# Minibinder design against an Acinetobacter SseB N-terminal domain-containing protein

Target sequence: MSNLQQLFVQTQENYELIPDFIDQLLASEIYCLATQDKDKNVEFRILETPEGDQAIPFFIELETIQNDIGVDVEYIALNTRQFFEMTKGATLVLNPTSALSKEFQPEEIKAILEIDQIDSNNLSI

Starting binder: FKRRVFKNENLSEEDIKEVWRDQFGDEEYRKERHRYWTKAFKEMLENGRSILVYEEDGEIILEVV

The two are predicted to dock like this:
Amino acid sequence: MSNLQQLFVQTQENYELIPDFIDQLLASEIYCLATQDKDKNVEFRILETPEGDQAIPFFIELETIQNDIGVDVEYIALNTRQFFEMTKGATLVLNPTSALSKEFQPEEIKAILEIDQIDSNNLSI
Amino acid sequence: FKRRVFKNENLSEEDIKEVWRDQFGDEEYRKERHRYWTKAFKEMLENGRSILVYEEDGEIILEVV
């Protein structure tokens, strides 16, 4: 289990760790079921429900994809901040098949990125 | 199922913590959300669609394909 995944688990019972987890998540690479072409277009597989909800799944550990789907599935690794930026407006679901998962609403993603930008500006000088 | 939906796009760090508490603090809610997305995941493996993400005129476009 990666350090990032361990920290994610700890946020279940210690909500003061959430800002630290988000900071580390944003600096990390995550895995998506996706392909990218040479023009930088990315095609993400999505979850859809009969209720009309849609979400892009992503995973902290490649091992989760390998265990839940298999080793022959197409995936990309990309930086989480970049992933959040390019998927603004969508719902994202971290570790969707795991007992501990996190649904990120579009408003949450926007706020996370705005807070991160503010913190970066305050630390530069 | 109820989930917190914010109409104001100026969410604070404390608002983000409240959303996490809502998702993690109710075992029955977590179990139902786990079933909800696990079912969608299994369907995706067999018949899932995609979102194509590309840039057009400086805007990021998300298009279900």

All structures and binding outcomes here are computed, not measured.

## 1. Positions 48 and 51

The variant with G to S at position 48 and I to A at position 51 is predicted to perform worse than the working design, which is still the starting binder. In a binder loop, S48 adds a hydrogen bond to target R45. In the first strand, A51 keeps the backbone pairing with target F44 and touches target I56, but no longer reaches target I46. The smaller side chain probably leaves this hydrophobic patch underfilled.

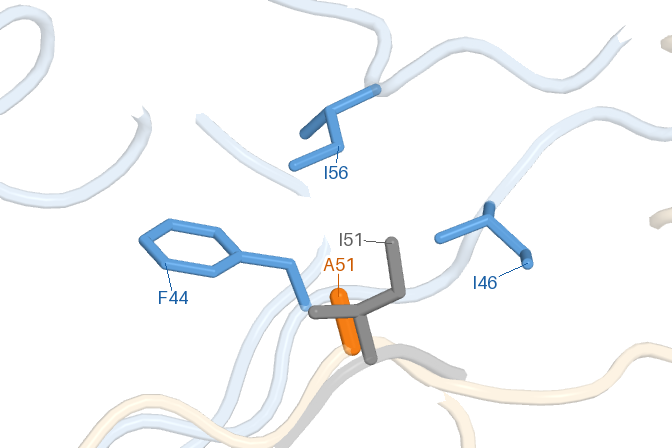
I to A at position 51 near target F44, I46 and I56, with the old side chain gray, the new one orange and target residues blue. In every panel, a dashed line is a polar contact in that particular model; a bond that most other predictions lack is treated as absent in the text.

## 2. Positions 45 and 51

Weaker binding is computed for L to F at position 45 with I to E at position 51. In the second helix, F45 adds target V73 to its existing contact with I69. Binder E51 loses target I56, and its backbone pairs with target I46 instead of F44. A carboxylate plausibly suits this nonpolar patch poorly.

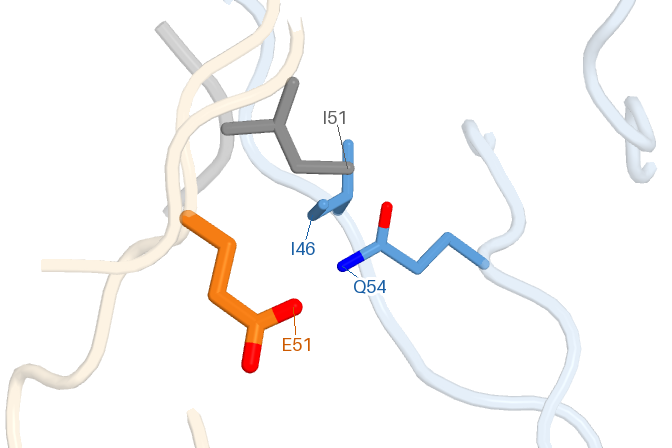
I to E at position 51 near target I46 and Q54, with the old binder overlaid on the new pose.

## 3. Positions 36 and 54

With Y to F at position 36 and Y to V at position 54, the predicted binding verdict is unfavorable. Lacking a hydroxyl, F36 in the second helix gives up hydrogen bonds to target T49 and D53. The strand residue V54 still touches target N41. Binder R33 and W37 also lose polar links to target E103, so the cost cannot be traced to one site.

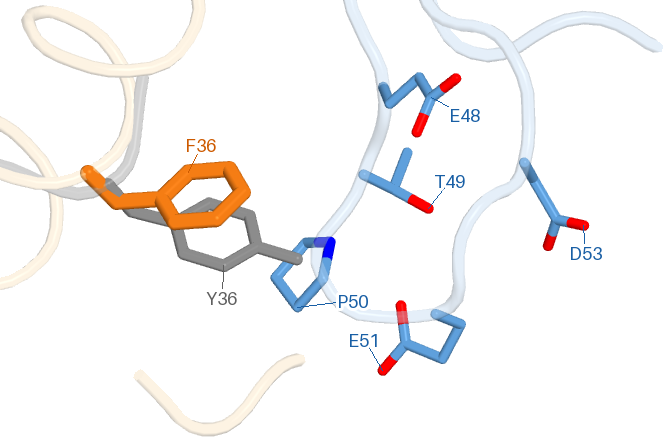
Y to F at position 36 beside target T49, P50, E51 and D53.

## 4. Positions 4 and 36

Compared with the working design, R to A at position 4 with Y to I at position 36 is computed to be flat for binding, and is not adopted. The loop residue R4 only grazes target Q105, leaving little to lose. Binder I36 rests on target T49 without the tyrosine's hydrogen bonds. These bonds therefore seem dispensable, and their loss alone is unlikely to explain variant 3.

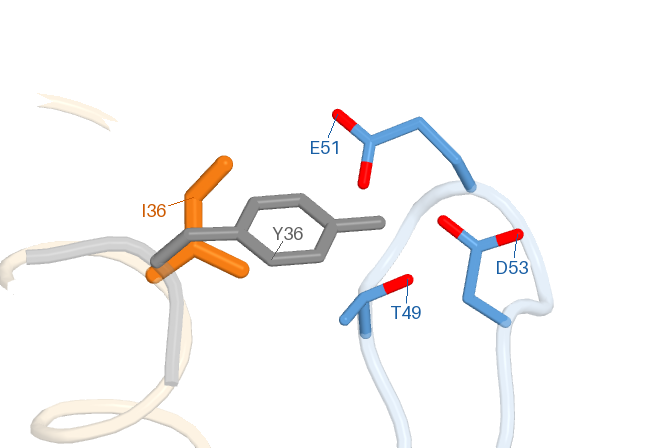
Y to I at position 36 beside target T49, E51 and D53.

## 5. Positions 3 and 23

The binder is altered by R to K at position 3 and Q to E at position 23. Its predicted grip stays much the same, so the working design stands. Binder K3, like the arginine, barely reaches the target. In the first helix, E23 trades a hydrogen bond to the backbone of target E103 for a salt bridge with target K102, perhaps an even exchange.

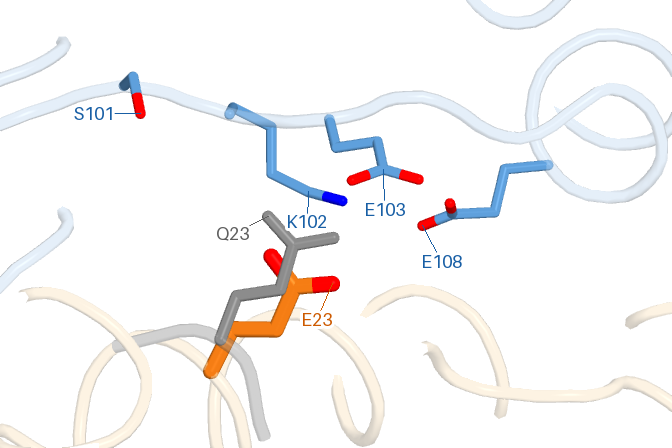
Q to E at position 23 near target K102, E103 and E108.

## 6. Positions 9 and 51

Against the target, the variant with E to D at position 9 and I to H at position 51 is expected to do worse than the working design. The shorter loop residue D9 loses the salt bridge to target K110. Binder H51 retains target F44 and I46 but loses I56. A flat, polar ring may fit here less well than branched isoleucine.

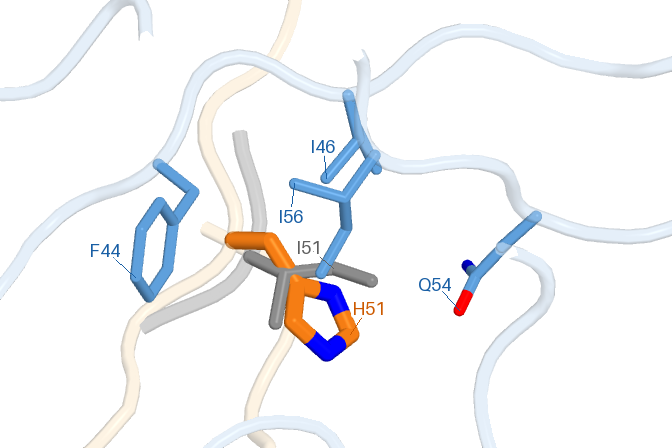
I to H at position 51 among target F44, I46, Q54 and I56.

## 7. Positions 3 and 23

For R to S at position 3 with Q to W at position 23, the computed result is weaker binding. Binder S3 hardly touches the target. Binder W23 reaches target I18, F21, I22 and F104, the patch that binder W20 occupies in the working design, while binder L11 and E13 lose contacts. The bulky ring appears to shift the first helix at the expense of other packing.

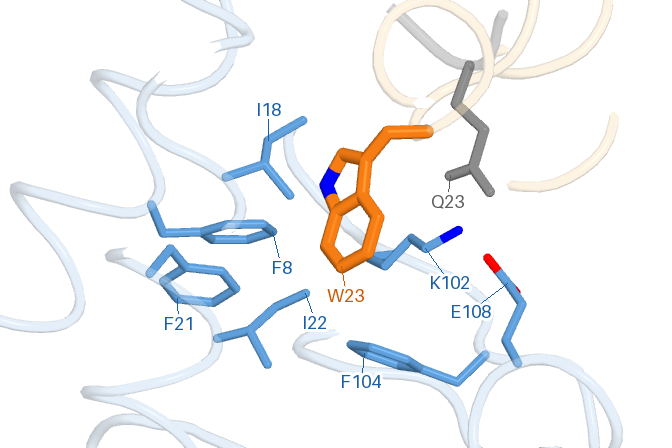
Q to W at position 23 near target I18, F21, I22 and F104, with the old binder overlaid on the new pose.

## 8. Positions 17 and 65

The verdict on K to D at position 17 with V to F at position 65 is that predicted binding worsens. In the first helix, K17 forms a salt bridge with target E16 and lies against target I18 and P19. The short, acidic D17 only brushes I18. Binder F65 touches target E43 just as valine does, making the charge reversal the likelier cause.

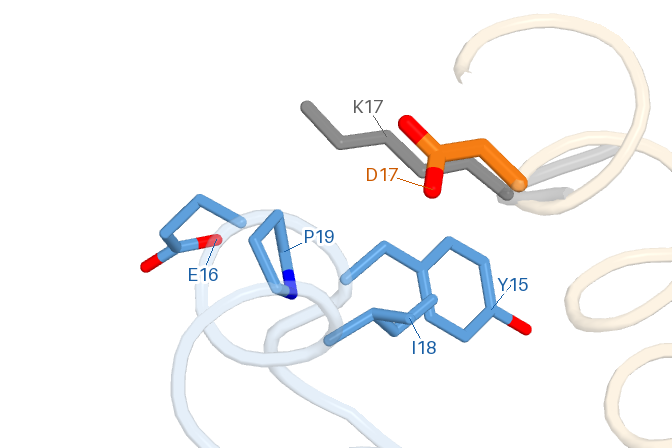
K to D at position 17 near target E16, I18 and P19.

## 9. Positions 3 and 13

Relative to the working design, R to V at position 3 with E to D at position 13 is computed to be negative for binding. Binder V3 settles against target Q105, and D13 in the first helix keeps the contact with target P19. The contacts do not explain the decline.

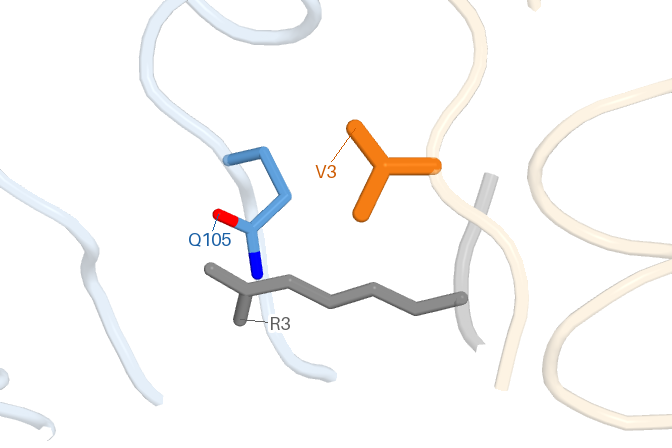
R to V at position 3 beside target Q105, with the old binder overlaid on the new pose.

## 10. Positions 9 and 53

The binder receives E to Q at position 9 and V to W at position 53. Its modelled hold is essentially unchanged, and neither replacement is kept. Binder Q9 loses the salt bridge to target K110. In the first strand, W53 preserves packing on target F44 and M86, adds packing on V42 and hydrogen bonds to the M86 backbone. Either the gain offsets the loss or neither matters much.

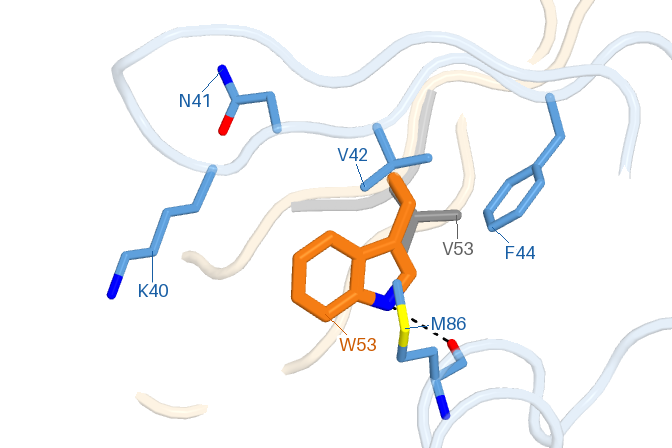
V to W at position 53 near target V42, F44 and M86.

## 11. Positions 24 and 51

The variant with F to Y at position 24 and I to Y at position 51 is predicted to underperform the working design. In the first helix, Y24 hydrogen bonds to target T11 but leaves target F8 and K102. Binder Y51 keeps target I46 and I56 and adds Q54. If position 51 contributes to the decline, shape or polarity must matter as well as reach.

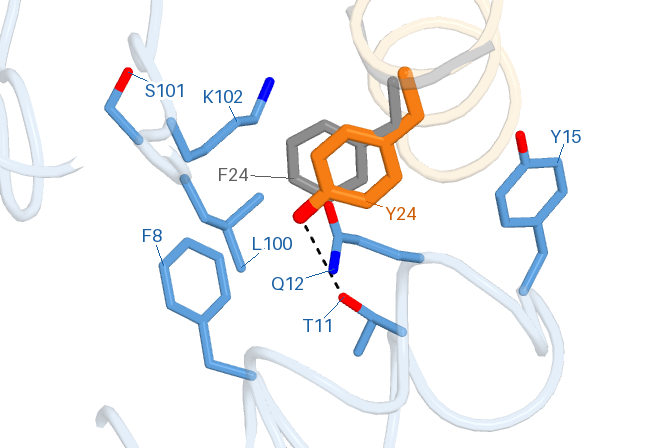
F to Y at position 24 near target F8, T11, Q12, Y15 and L100.

## 12. Positions 51 and 54

Binding is computed to weaken with I to R at position 51 and Y to L at position 54. Binder R51 keeps its backbone bond to target F44 but packs against neither I46 nor I56, and binder L54 nearly loses target N41. Strand pairing apparently cannot make up for lost side-chain packing.

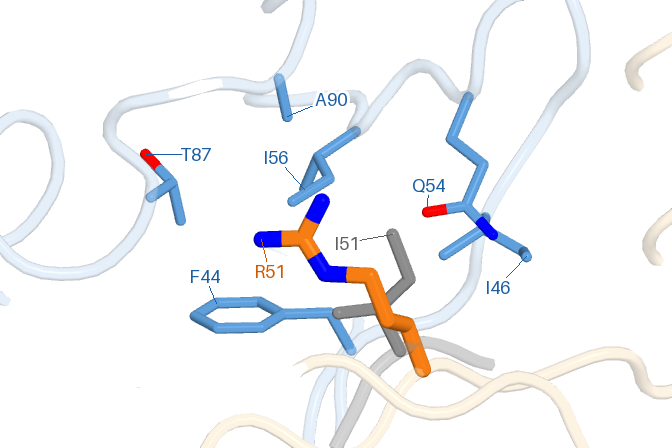
I to R at position 51 near target F44, I46 and I56.

## 13. Positions 11 and 53

For L to F at position 11 with V to F at position 53, the predicted verdict is poorer binding. The loop residue F11 keeps target A111 but loses E107. Binder F53 gains target I56 and T87, while binder I60 loses target M86. Since tryptophan is tolerated at position 53, bulk alone is an unlikely explanation; the ring's placement or the loop replacement may be responsible.

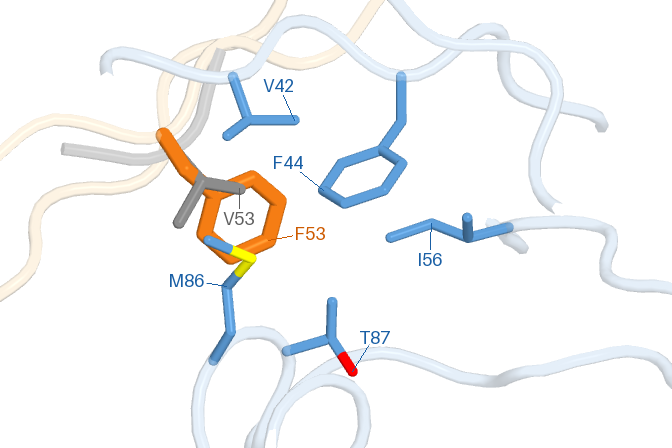
V to F at position 53 among target F44, I56, M86 and T87.

## 14. Positions 20 and 47

Set against the working design, W to F at position 20 with N to G at position 47 is computed to be positive for binding. This variant becomes the working design. In the first helix, F20 gives up target F8 and T11 but keeps I18, F21, I22, K102 and F104, and may sit more comfortably in this largely hydrophobic patch. Binder G47 only skims target R45, though glycine could ease the turn into the first strand. Either replacement may supply the gain.

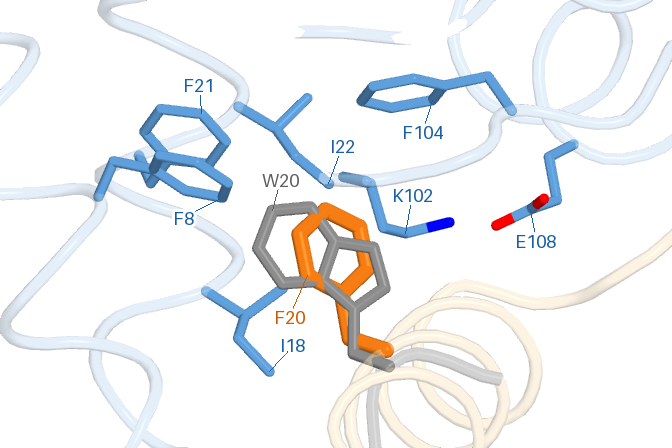
W to F at position 20 among target I18, F21, I22, K102 and F104.

## 15. Positions 19 and 24

The first helix is altered by V to S at position 19 and F to L at position 24. The binder's predicted grip tightens, and both replacements carry forward. Where valine simply rests on target E108, S19 hydrogen bonds to both E108 and K102, a sensible match for charged neighbors. Binder L24 keeps target F8, Q12 and L100, exchanges T11 and Y15 for K102, and adds a backbone hydrogen bond to Q12. The gain comes despite binder Y36 losing its hydrogen bonds.

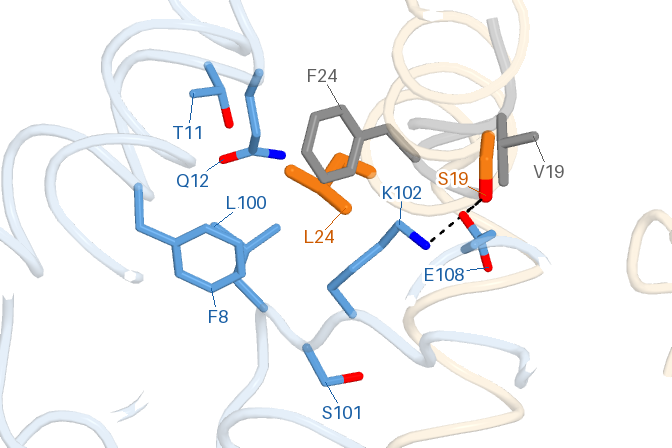
F to L at position 24 and V to S at position 19 near target F8, Q12, L100, K102 and E108.

## 16. Positions 41 and 50

The variant with F to M at position 41 and S to N at position 50 is expected to outperform the working design, and takes its place. In the second helix, M41 keeps target L47, P57, I69 and T97, loses F59 and P96, and gains L33. Flexible methionine may follow this hydrophobic surface better than a rigid ring. In the first strand, N50 retains hydrogen bonds to target E43 and R45 and adds packing against F44 and R45. Binder Y36 also regains its bond to target T49, so the credit cannot be divided.

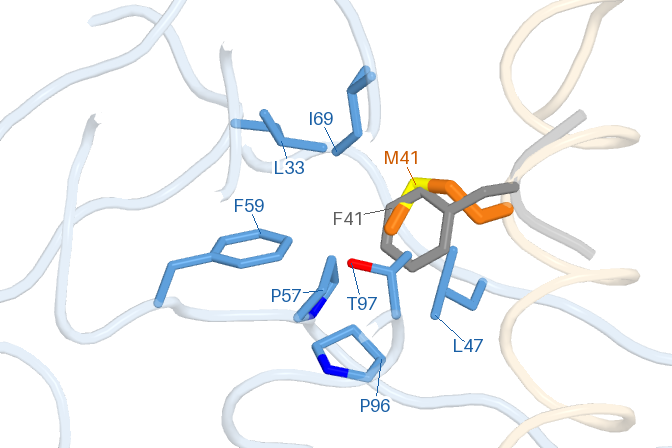
F to M at position 41 among target L33, L47, P57, I69 and T97.

## 17. Positions 34 and 60

Computed binding is about the same with H to L at position 34 and I to Y at position 60, so the working design remains. In the second helix, L34 still lies against target T97 and S98 but loses the hydrogen bond to the T97 backbone. In the second strand, Y60 keeps target M86, adds E85 and hydrogen bonds to Q82. These changes may roughly cancel.

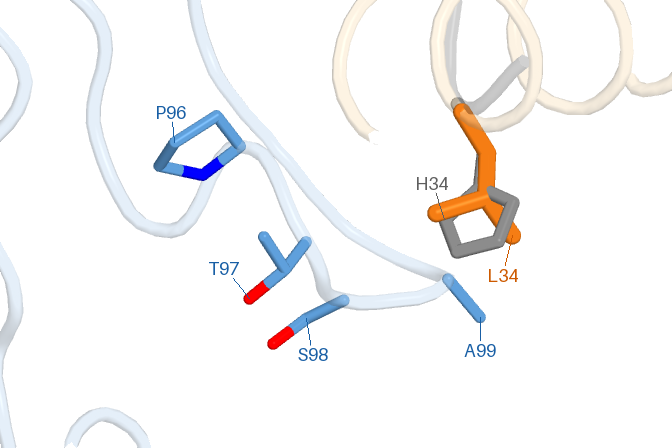
H to L at position 34 beside target T97 and S98.

## The resulting design

The best design is variant 16, which combines the replacements from variants 14, 15 and 16. It is predicted to bind far better than the starting binder, with a confidently modelled interface.

Final binder: FKRRVFKNENLSEEDIKESFRDQLGDEEYRKERHRYWTKAMKEMLEGGRNILVYEEDGEIILEVV

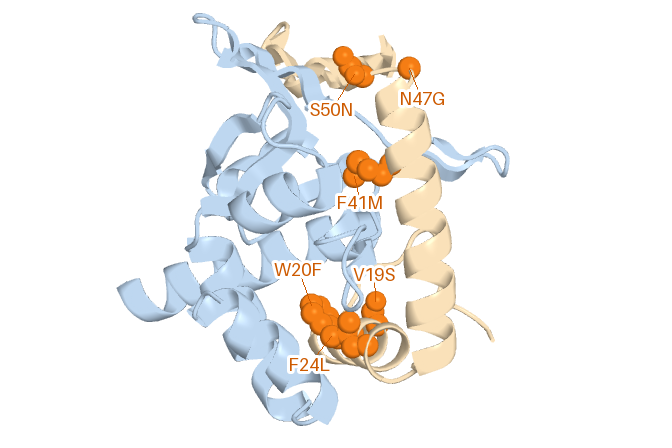
The final complex, with the target pale blue, the binder pale orange and side chains that differ from the start shown as orange spheres.

## What the target wants

Because replacements come in pairs, single-position preferences are inferences. In the first helix, the predictions favor phenylalanine at position 20 against target I18, F21, I22 and F104, and leucine at 24 against target F8 and L100. They also favor a small hydrogen-bonding residue at 19 between target K102 and E108, and keeping lysine at 17.

In the second helix, methionine is favored at 41. With binder W37 and M44, which are never varied, it covers the hydrophobic surface around target L33 and L47. Glycine at 47 and asparagine at 50 lead into a strand that pairs with target V42 and F44. Isoleucine at 51, against target I46 and I56, looks worth preserving, since every variant replacing it is predicted to bind worse.

The predictions argue against small, charged or aromatic residues at 51, tryptophan at 23 and aspartate at 17. The hydrogen bonds from binder positions 34 and 36 appear negotiable. Overall, well-fitted hydrophobic side chains with polar partners at the edges are favored over added bulk.